Nanobody variants against bacterial ribosomal protein uS8

The nanobody covered a patch of the bacterial small ribosomal subunit protein uS8 where a largely hydrophobic loop lay beside strands bearing aromatic and polar side chains. All structures and changes in binding described here were computed from predicted interfaces, not measured.

Target sequence: MSMSDPIADMLTRIRNASSAKHEKVLMPGSKVKENLAKILEKEGFIAGYRMSDAADRPGSVLEVTLKYSPTRQAAINGIQRVSKPGLRVYRRADAIPRVLGGLGVAVLSTSKGLMTDREARKAHMGGEVICYVW

Starting nanobody: EVQLLESGGGEVQPGGSLRLSCAASGFTISSVIMSWYRQAPGKQREWVSHIFSNGKTYYAESVKGRFTISRDNAKNTLYLQMSSLRAEDTAVYYCARFNAGRPGQADVWGQGTLVTVKP

Computed backbone of the complex, before any changes:
């Protein structure tokens, strides 16, 4: 029986669409994915996102609008799932890693929600390391 | 054998320029993220610049507009062109390779080359 990882699916869809230079990528929506997209937008990795109801079925759709430079280079250089359902990764506030010396971000799930490594350090909060984006 | 060897450091006046080189062996620099770091006396090592395999470059805010990272793929050599140098740029400069897939830690470091900007 295989384990499903909806966050890993989201990150893979974004990575593939970004490599293919697509304008938008669609995926099944959820609150966790929406919150992650909000951080990606705030940090400048995507141009925007939108949640909507599926037109012909129950559930929601998350639409992510990808971001490219004027020379058509993707704003996302890489995106990596860190903590997985089969192997969770937690870090104390004083052990949160920097991504590429601070160029990228780590997204943590904390008791106060999803936040960046910088935000978690300032709040003196540890949490589950969800992904790296750079 | 994977190695990085920096050269080109020295003394320079404020406002001057230097070009650092980092000769790489045992791997292809265009296939990885290559970086410059520096460590001033009594301070922690800090990031200066990255060049990605696709040629994108990034700089720490303190050096933006003054430093340029580049590479020569035929010579397998990384460069850092430094201009408008200031006393605060005095440091040992290191080139580094980032582990693909582990962006939190460089996996190969050079020995460093000293840059001194005299007051």
């Amino acid at each position: 029986m295989s384990m499903s990882d909806p966050i890993a699916d989201m990150l893979t869809r974004i990575r593939n669409a970004s490599s293919a230079k697509h304008e938008k990528v669609l995926m099944p929506g959820s609150k966790v994915k929406e919150n992650l997209a909000k951080i990606l937008e705030k940090e400048g990795f995507i141009a925007g996102y939108r949640m909507s109801d599926a037109a012909d079925r129950p559930g929601s759709v998350l639409e992510v609008t990808l971001k490219y430079s004027p020379t058509r280079q993707a704003a996302i250089n890489g995106i990596q799932r860190v903590s997985k359902p089969g192997l969770r990764v937690y870090r104390r506030a004083d052990a949160i890693p920097r991504v590429l010396g601070g160029l990228g971000v780590a997204v943590l799930s904390t008791s106060k929600g999803l936040m960046t490594d910088r935000e978690a350090r300032k709040a003196h909060m540890g949490g589950e390391v969800i992904c790296y984006v750079w | 054998e994977v190695q990085l060897l920096e050269s080109g450091g020295g003394e320079v006046q404020p406002g001057g320029s230097l070009r650092l080189s980092c000769a790489a062996s045992g791997f292809t620099i265009s296939s990885v993220i290559m970086s410059w770091y520096r460590q001033a006396p009594g301070k922690q090592r800090e990031w200066v610049s990255h060049i990605f395999s696709n040629g994108k470059t990034y700089y720490a805010e303190s050096v933006k507009g003054r430093f340029t990272i580049s590479r020569d793929n035929a010579k397998n050599t990384l460069y850092l062109q430094m201009s408008s140098l200031r006393a605060e740029d005095t440091a040992v400069y290191y080139c580094a390779r980032f582990n693909a897939g582990r962006p939190g830690q460089a996996d190969v470091w050079g020995q460093g080359t000293l840059v001194t900007v005299k007051p």

Residues are numbered sequentially along each chain, not by an antibody scheme. At the start, target Leu100 sat among the binder's Ile33, His50, Phe52, Phe98 and Pro103, while framework Trp47 rested against target Gly101. Each round made one or more swaps in the current lead, the best design up to that point.

1. The first round applied p.Phe52Asn + p.Lys56Asn + p.Pro103Arg. In CDR2, Phe52 had touched target Asn77, Leu100, Leu103 and Trp134, and Lys56 had hydrogen-bonded to Asn77. In CDR3, Pro103 had lain against target Val99, Leu100, Tyr132 and Trp134, bonding backbone to backbone with Leu100. The combination was likely a major setback, and the starting design stayed. No reliable bound arrangement emerged. Putting polar groups in place of rings on a hydrophobic surface probably hurt, though no single swap could be blamed.

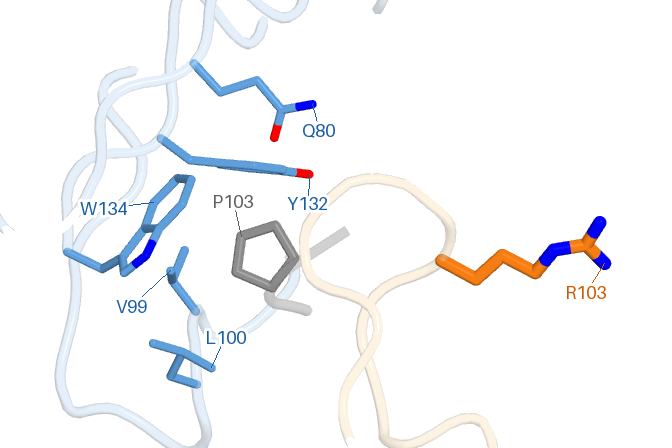
Swap p.Pro103Arg laid onto the earlier design's pose, with the old side chain gray, the new one orange, and target Gln80, Val99, Leu100, Tyr132 and Trp134 blue. Here and below, any dashes link polar atoms that lie close in one sampled model; only those that persist from model to model count as bonds in the text.

2. Swap p.Phe98Tyr added a hydroxyl to a CDR3 ring that had rested on target Leu100. Its predicted annotation was affinity-enhancing, and it became the current lead. Tyr98 kept that contact and hydrogen-bonded to the backbone of target Gly101, where framework Tyr37 also gained packing and a hydrogen bond. The hydroxyl apparently engaged the loop's exposed backbone at no cost to the ring's fit.

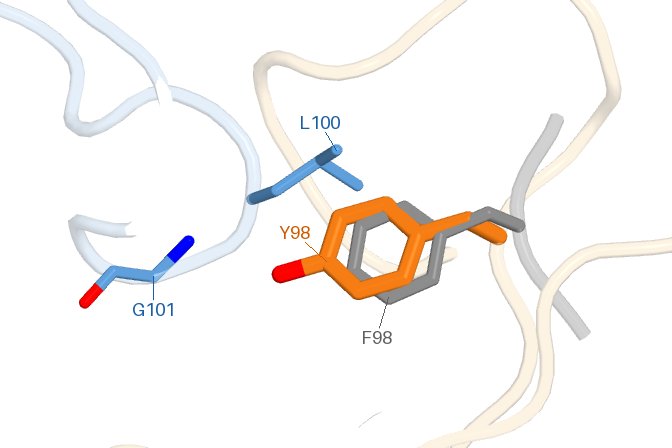
Swap p.Phe98Tyr with target Leu100 and Gly101.

3. Swap p.His50Tyr changed a CDR2 residue that had hydrogen-bonded to the backbone of target Leu100 and pressed against Leu100 and Leu103. With it in the binder, predicted affinity fell sharply, so His50 stayed. Tyr50 retained only the packing against Leu100, and binder Tyr37 lost its hold on target Gly101. The longer side chain probably could not place its polar group where histidine had.

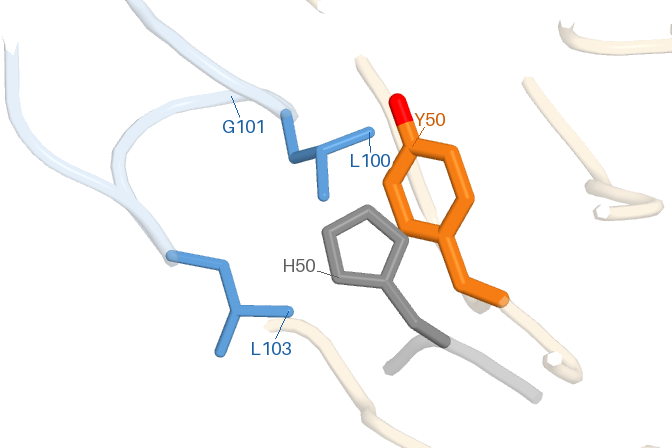
Swap p.His50Tyr with target Leu100, Gly101 and Leu103.

4. Swap p.His50Thr put a small, branched residue in place of the same histidine beside target Leu100 and Leu103. On this prediction, it made binding weaker, and it was not kept. Thr50 touched Leu103 but neither bonded to nor packed against Leu100. Since larger and smaller replacements alike lost the backbone bond, histidine seemed to have the reach this spot required.

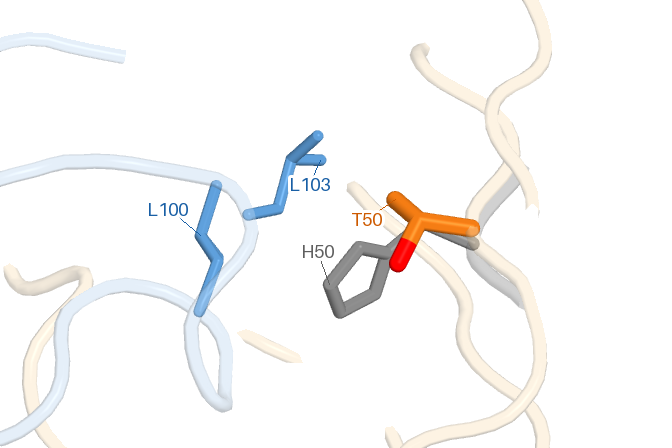
Swap p.His50Thr with target Leu100 and Leu103.

5. Swap p.Gly101Ser gave a side chain to the binder's CDR3 glycine, whose backbone had hydrogen-bonded to target Gln80. The variant showed no real gain or loss in predicted binding, and the current lead was unchanged. Ser101 made the same bond, presumably because a main-chain interaction needed no particular side chain.

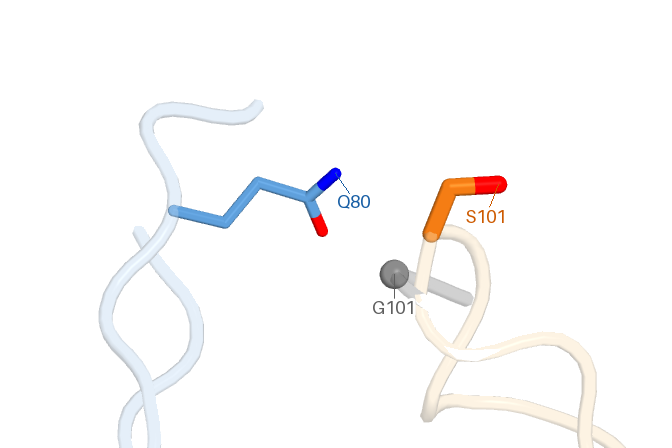
Swap p.Gly101Ser with target Gln80.

6. This round combined p.Tyr58Phe + p.Gly101Ser + p.Arg102Asn. Tyr58 in CDR2 had hydrogen-bonded to target Asn77 and leaned on Leu103. In CDR3, Gly101 had bonded to target Gln80, while Arg102 had no consistent partner. The set was likely an improvement, and all three swaps were carried forward. Phe58 kept the Leu103 contact without the Asn77 bond, Ser101 only grazed Gln80, and Asn102 brushed target Tyr132. These contacts did not explain the gain, and this round alone could not assign it to any one swap.

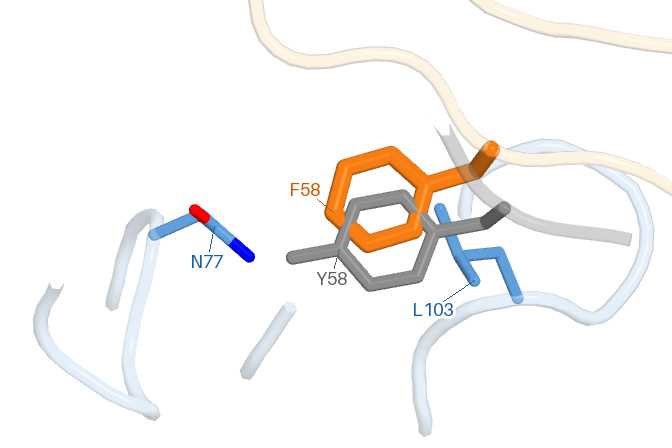
Swap p.Tyr58Phe with target Asn77 and Leu103.

7. Swap p.Phe58Ile exchanged the ring lying against target Leu103 for a branched aliphatic group. The computed annotation was strongly affinity-reducing, and Phe58 remained. Ile58 still reached Leu103, but binder His50 and Phe52 no longer did. Hydrophobicity alone seemed insufficient, perhaps because the flat ring helped seat the leucine against the rest of CDR2.

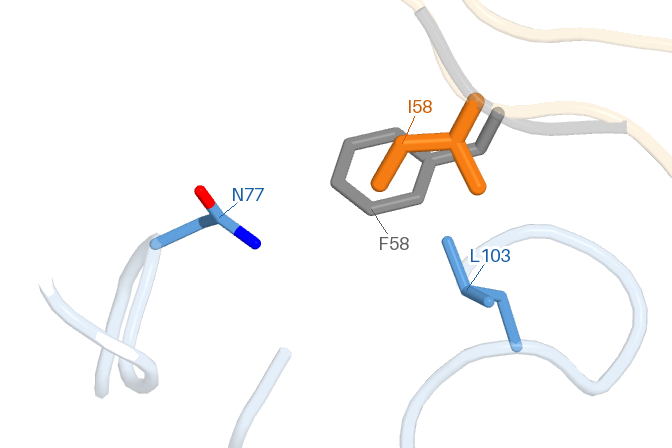
Swap p.Phe58Ile with target Asn77 and Leu103.

8. Swap p.Asn102Leu placed a hydrophobic side chain at a CDR3 position that had only skimmed target Tyr132. When it went into the binder, modelled affinity fell, and Asn102 was retained. Leu102 settled against Tyr132, but binder Pro103 lost target Val99 and Tyr132, and binder Phe52 lost target Leu103. The new contact appeared to come at the expense of more useful packing.

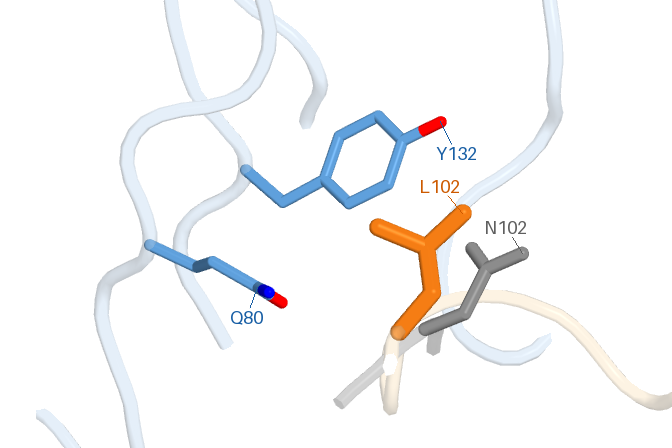
Swap p.Asn102Leu with target Gln80 and Tyr132.

9. Swap p.Phe58Ser replaced the CDR2 ring beside target Leu103 with a small polar group. The prediction was for much weaker binding, so the current lead stood. Ser58 still touched Leu103, yet framework Tyr37 and Trp47 stopped packing against target Gly101. As with isoleucine, removing the ring seemed to loosen neighbouring parts of the interface.

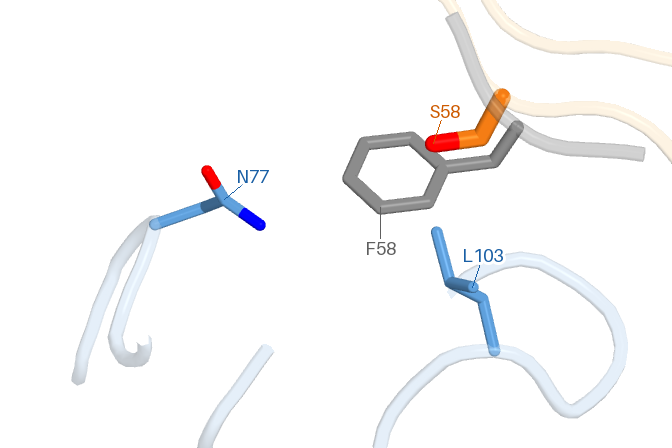
Swap p.Phe58Ser with target Asn77 and Leu103.

10. Swap p.Tyr98Ile removed the CDR3 tyrosine that had contacted target Leu100 and bonded to the backbone of target Gly101. The variant was a drop, predicted to bind far worse. Ile98 kept only the Leu100 contact. Binder Tyr37 lost its bond and packing with target Gly101, and binder Trp47 parted from target Leu103. Lacking ring and hydroxyl, isoleucine probably could not support this cluster around the target loop.

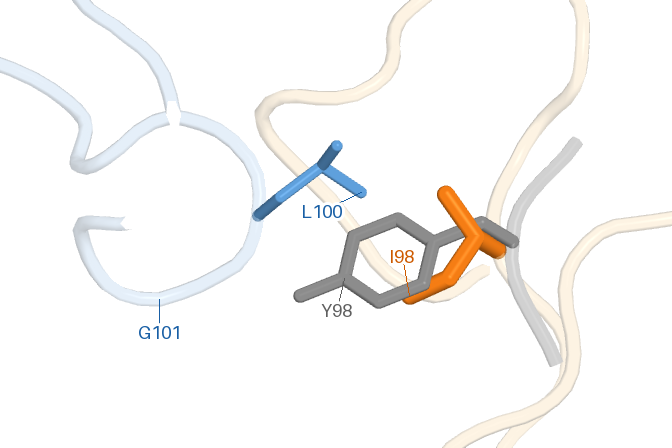
Swap p.Tyr98Ile with target Leu100 and Gly101.

11. Swap p.Asn102Arg restored the starting residue where asparagine had lightly touched target Tyr132. It was likely a setback and was set aside. Arg102 again found no lasting contact. This isolated reversal suggested that Asn102 had contributed to the gain in round 6, although so faint a contact hardly explained why.

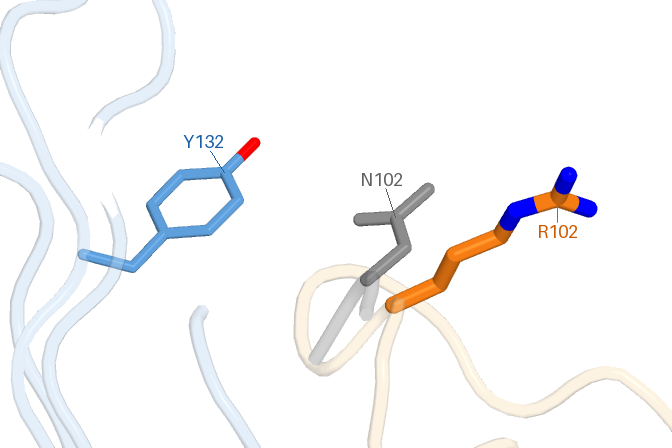
Swap p.Asn102Arg with target Tyr132.

12. Swap p.Asn102Thr tried another small polar residue in place of the asparagine at the edge of target Tyr132. Its predicted annotation was affinity-reducing, and the current lead kept Asn102. Thr102 had no stable contact with the target. With leucine, arginine and threonine all faring worse, asparagine may have favored a useful CDR3 shape, though the contacts did not establish this.

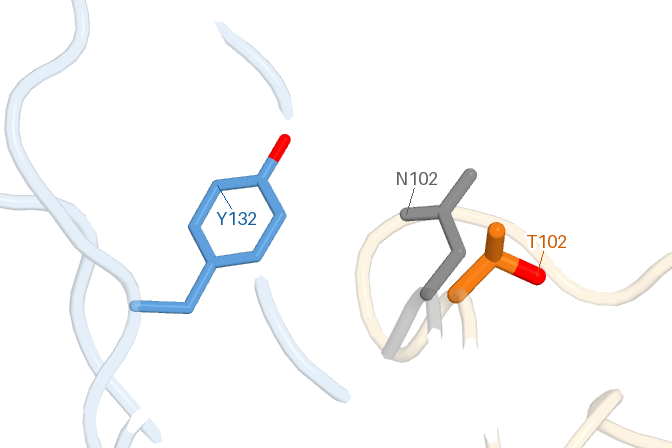
Swap p.Asn102Thr with target Tyr132.

13. Swap p.Ser101Thr added a methyl group to the CDR3 serine that had grazed target Gln80. With threonine in the binder, expected affinity roughly held, and Ser101 stayed. Thr101 hydrogen-bonded to Gln80 through its backbone. As in round 5, the choice among small side chains seemed to matter little here.

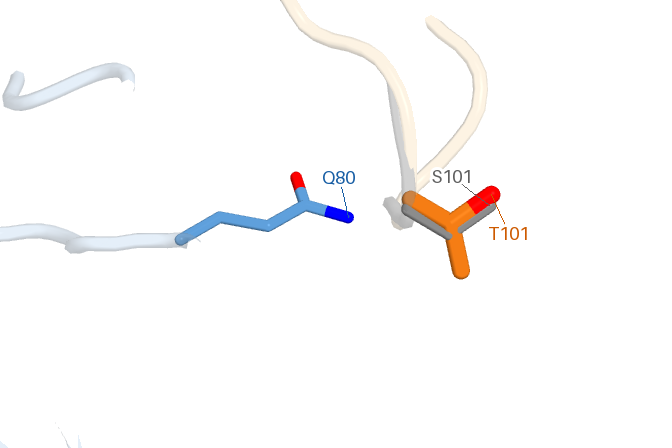
Swap p.Ser101Thr with target Gln80.

14. Swap p.Gly104Glu introduced an acidic side chain where a CDR3 glycine had made only glancing contact with target Pro97, Arg98, Val99 and Tyr132. On this prediction, it made binding stronger, and the variant became the current lead. Glu104 formed a salt bridge with target Arg91, lay against Pro97 and Tyr132, and hydrogen-bonded to Tyr132. Its length and negative charge probably suited this basic edge of the site well enough to outweigh the loss of binder Tyr98's bond to target Gly101.

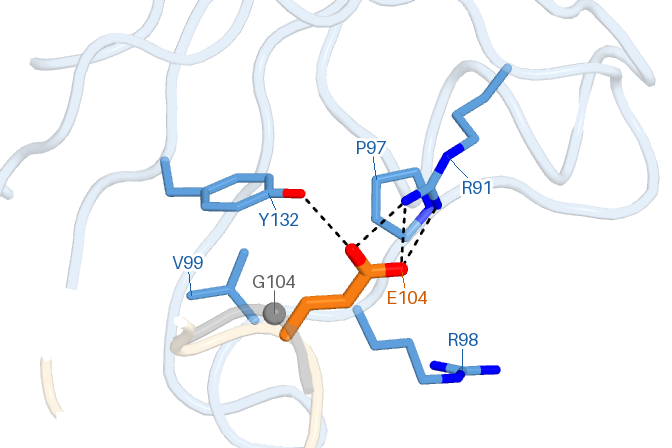
Swap p.Gly104Glu with target Arg91, Pro97, Arg98, Val99 and Tyr132.

15. Swap p.Phe58Thr put a short, hydroxyl-bearing side chain where the CDR2 ring had met target Leu103. This variant was one to drop, as it was computed to bind worse. Thr58 still touched Leu103, and binder Tyr98 regained its bond to the backbone of target Gly101. The contacts therefore did not account for the decline, although it fitted the apparent preference for a ring at position 58.

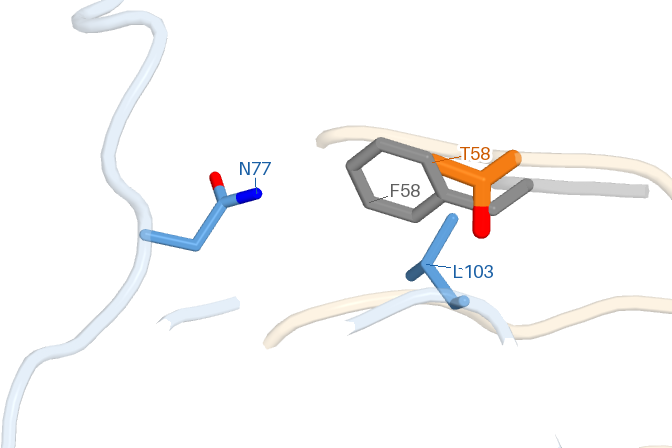
Swap p.Phe58Thr with target Asn77 and Leu103.

16. This round applied p.Phe52Asn + p.Lys56Tyr + p.Glu104Trp. Binder Phe52 had contacted target Asn77, Leu100, Leu103 and Trp134. Lys56 had lain along target Gln73 and bonded to Asn77 and the Ala74 backbone, while Glu104 had engaged target Arg91, Pro97 and Tyr132. The combination was likely a severe setback and was not adopted. The variant could not be placed on the target with any certainty. Loss of the Phe52 ring, the lysine's bonds or the salt bridge could each have mattered. Round 1 had also included p.Phe52Asn, but neither round isolated it.

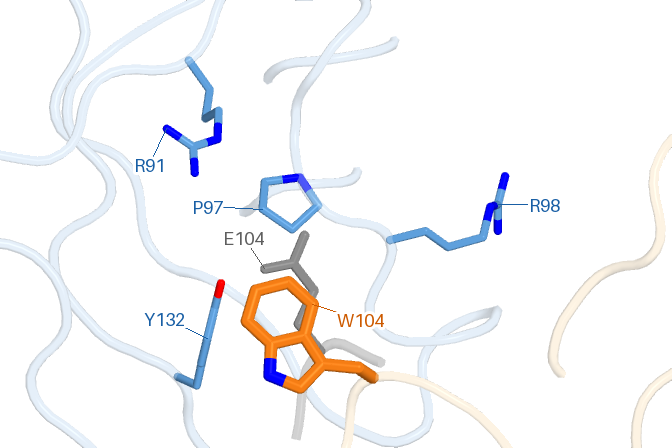
Swap p.Glu104Trp with target Arg91, Pro97, Arg98 and Tyr132.

The best design was the lead from round 14, carrying p.Tyr58Phe + p.Phe98Tyr + p.Gly101Ser + p.Arg102Asn + p.Gly104Glu. It was predicted to bind far better than the start, with a confidently modelled interface.

Final nanobody: EVQLLESGGGEVQPGGSLRLSCAASGFTISSVIMSWYRQAPGKQREWVSHIFSNGKTFYAESVKGRFTISRDNAKNTLYLQMSSLRAEDTAVYYCARYNASNPEQADVWGQGTLVTVKP

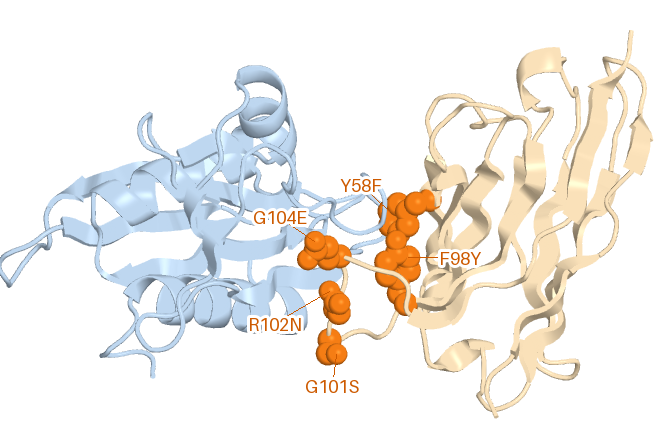
The whole final complex, with the target pale blue, the binder pale orange and the side chains that differ from the start as orange spheres.

Overall, the predictions favored a binder that enclosed target Leu100 and Leu103 with rings and made polar contacts around them. That meant histidine at binder position 50 to reach the Leu100 backbone, an aromatic ring at 58 against Leu103, and tyrosine at 98 beside Leu100. Binder Ile33, Trp47, Phe52 and Pro103 completed the hydrophobic core and Lys56 bonded at its rim, though none was tested alone. In CDR3, the predictions also favored glutamate at 104, facing target Arg91 and Tyr132, and asparagine at 102, while position 101 accepted glycine, serine or threonine.

They disfavored non-aromatic residues at 58 or 98, tyrosine or threonine at 50, and leucine, arginine or threonine at 102, as well as the combined swaps that removed Phe52 and Lys56 along with Pro103 or Glu104. Keeping or adding a local contact was not enough: several swaps that did so cost their neighbours' packing and were predicted to bind worse.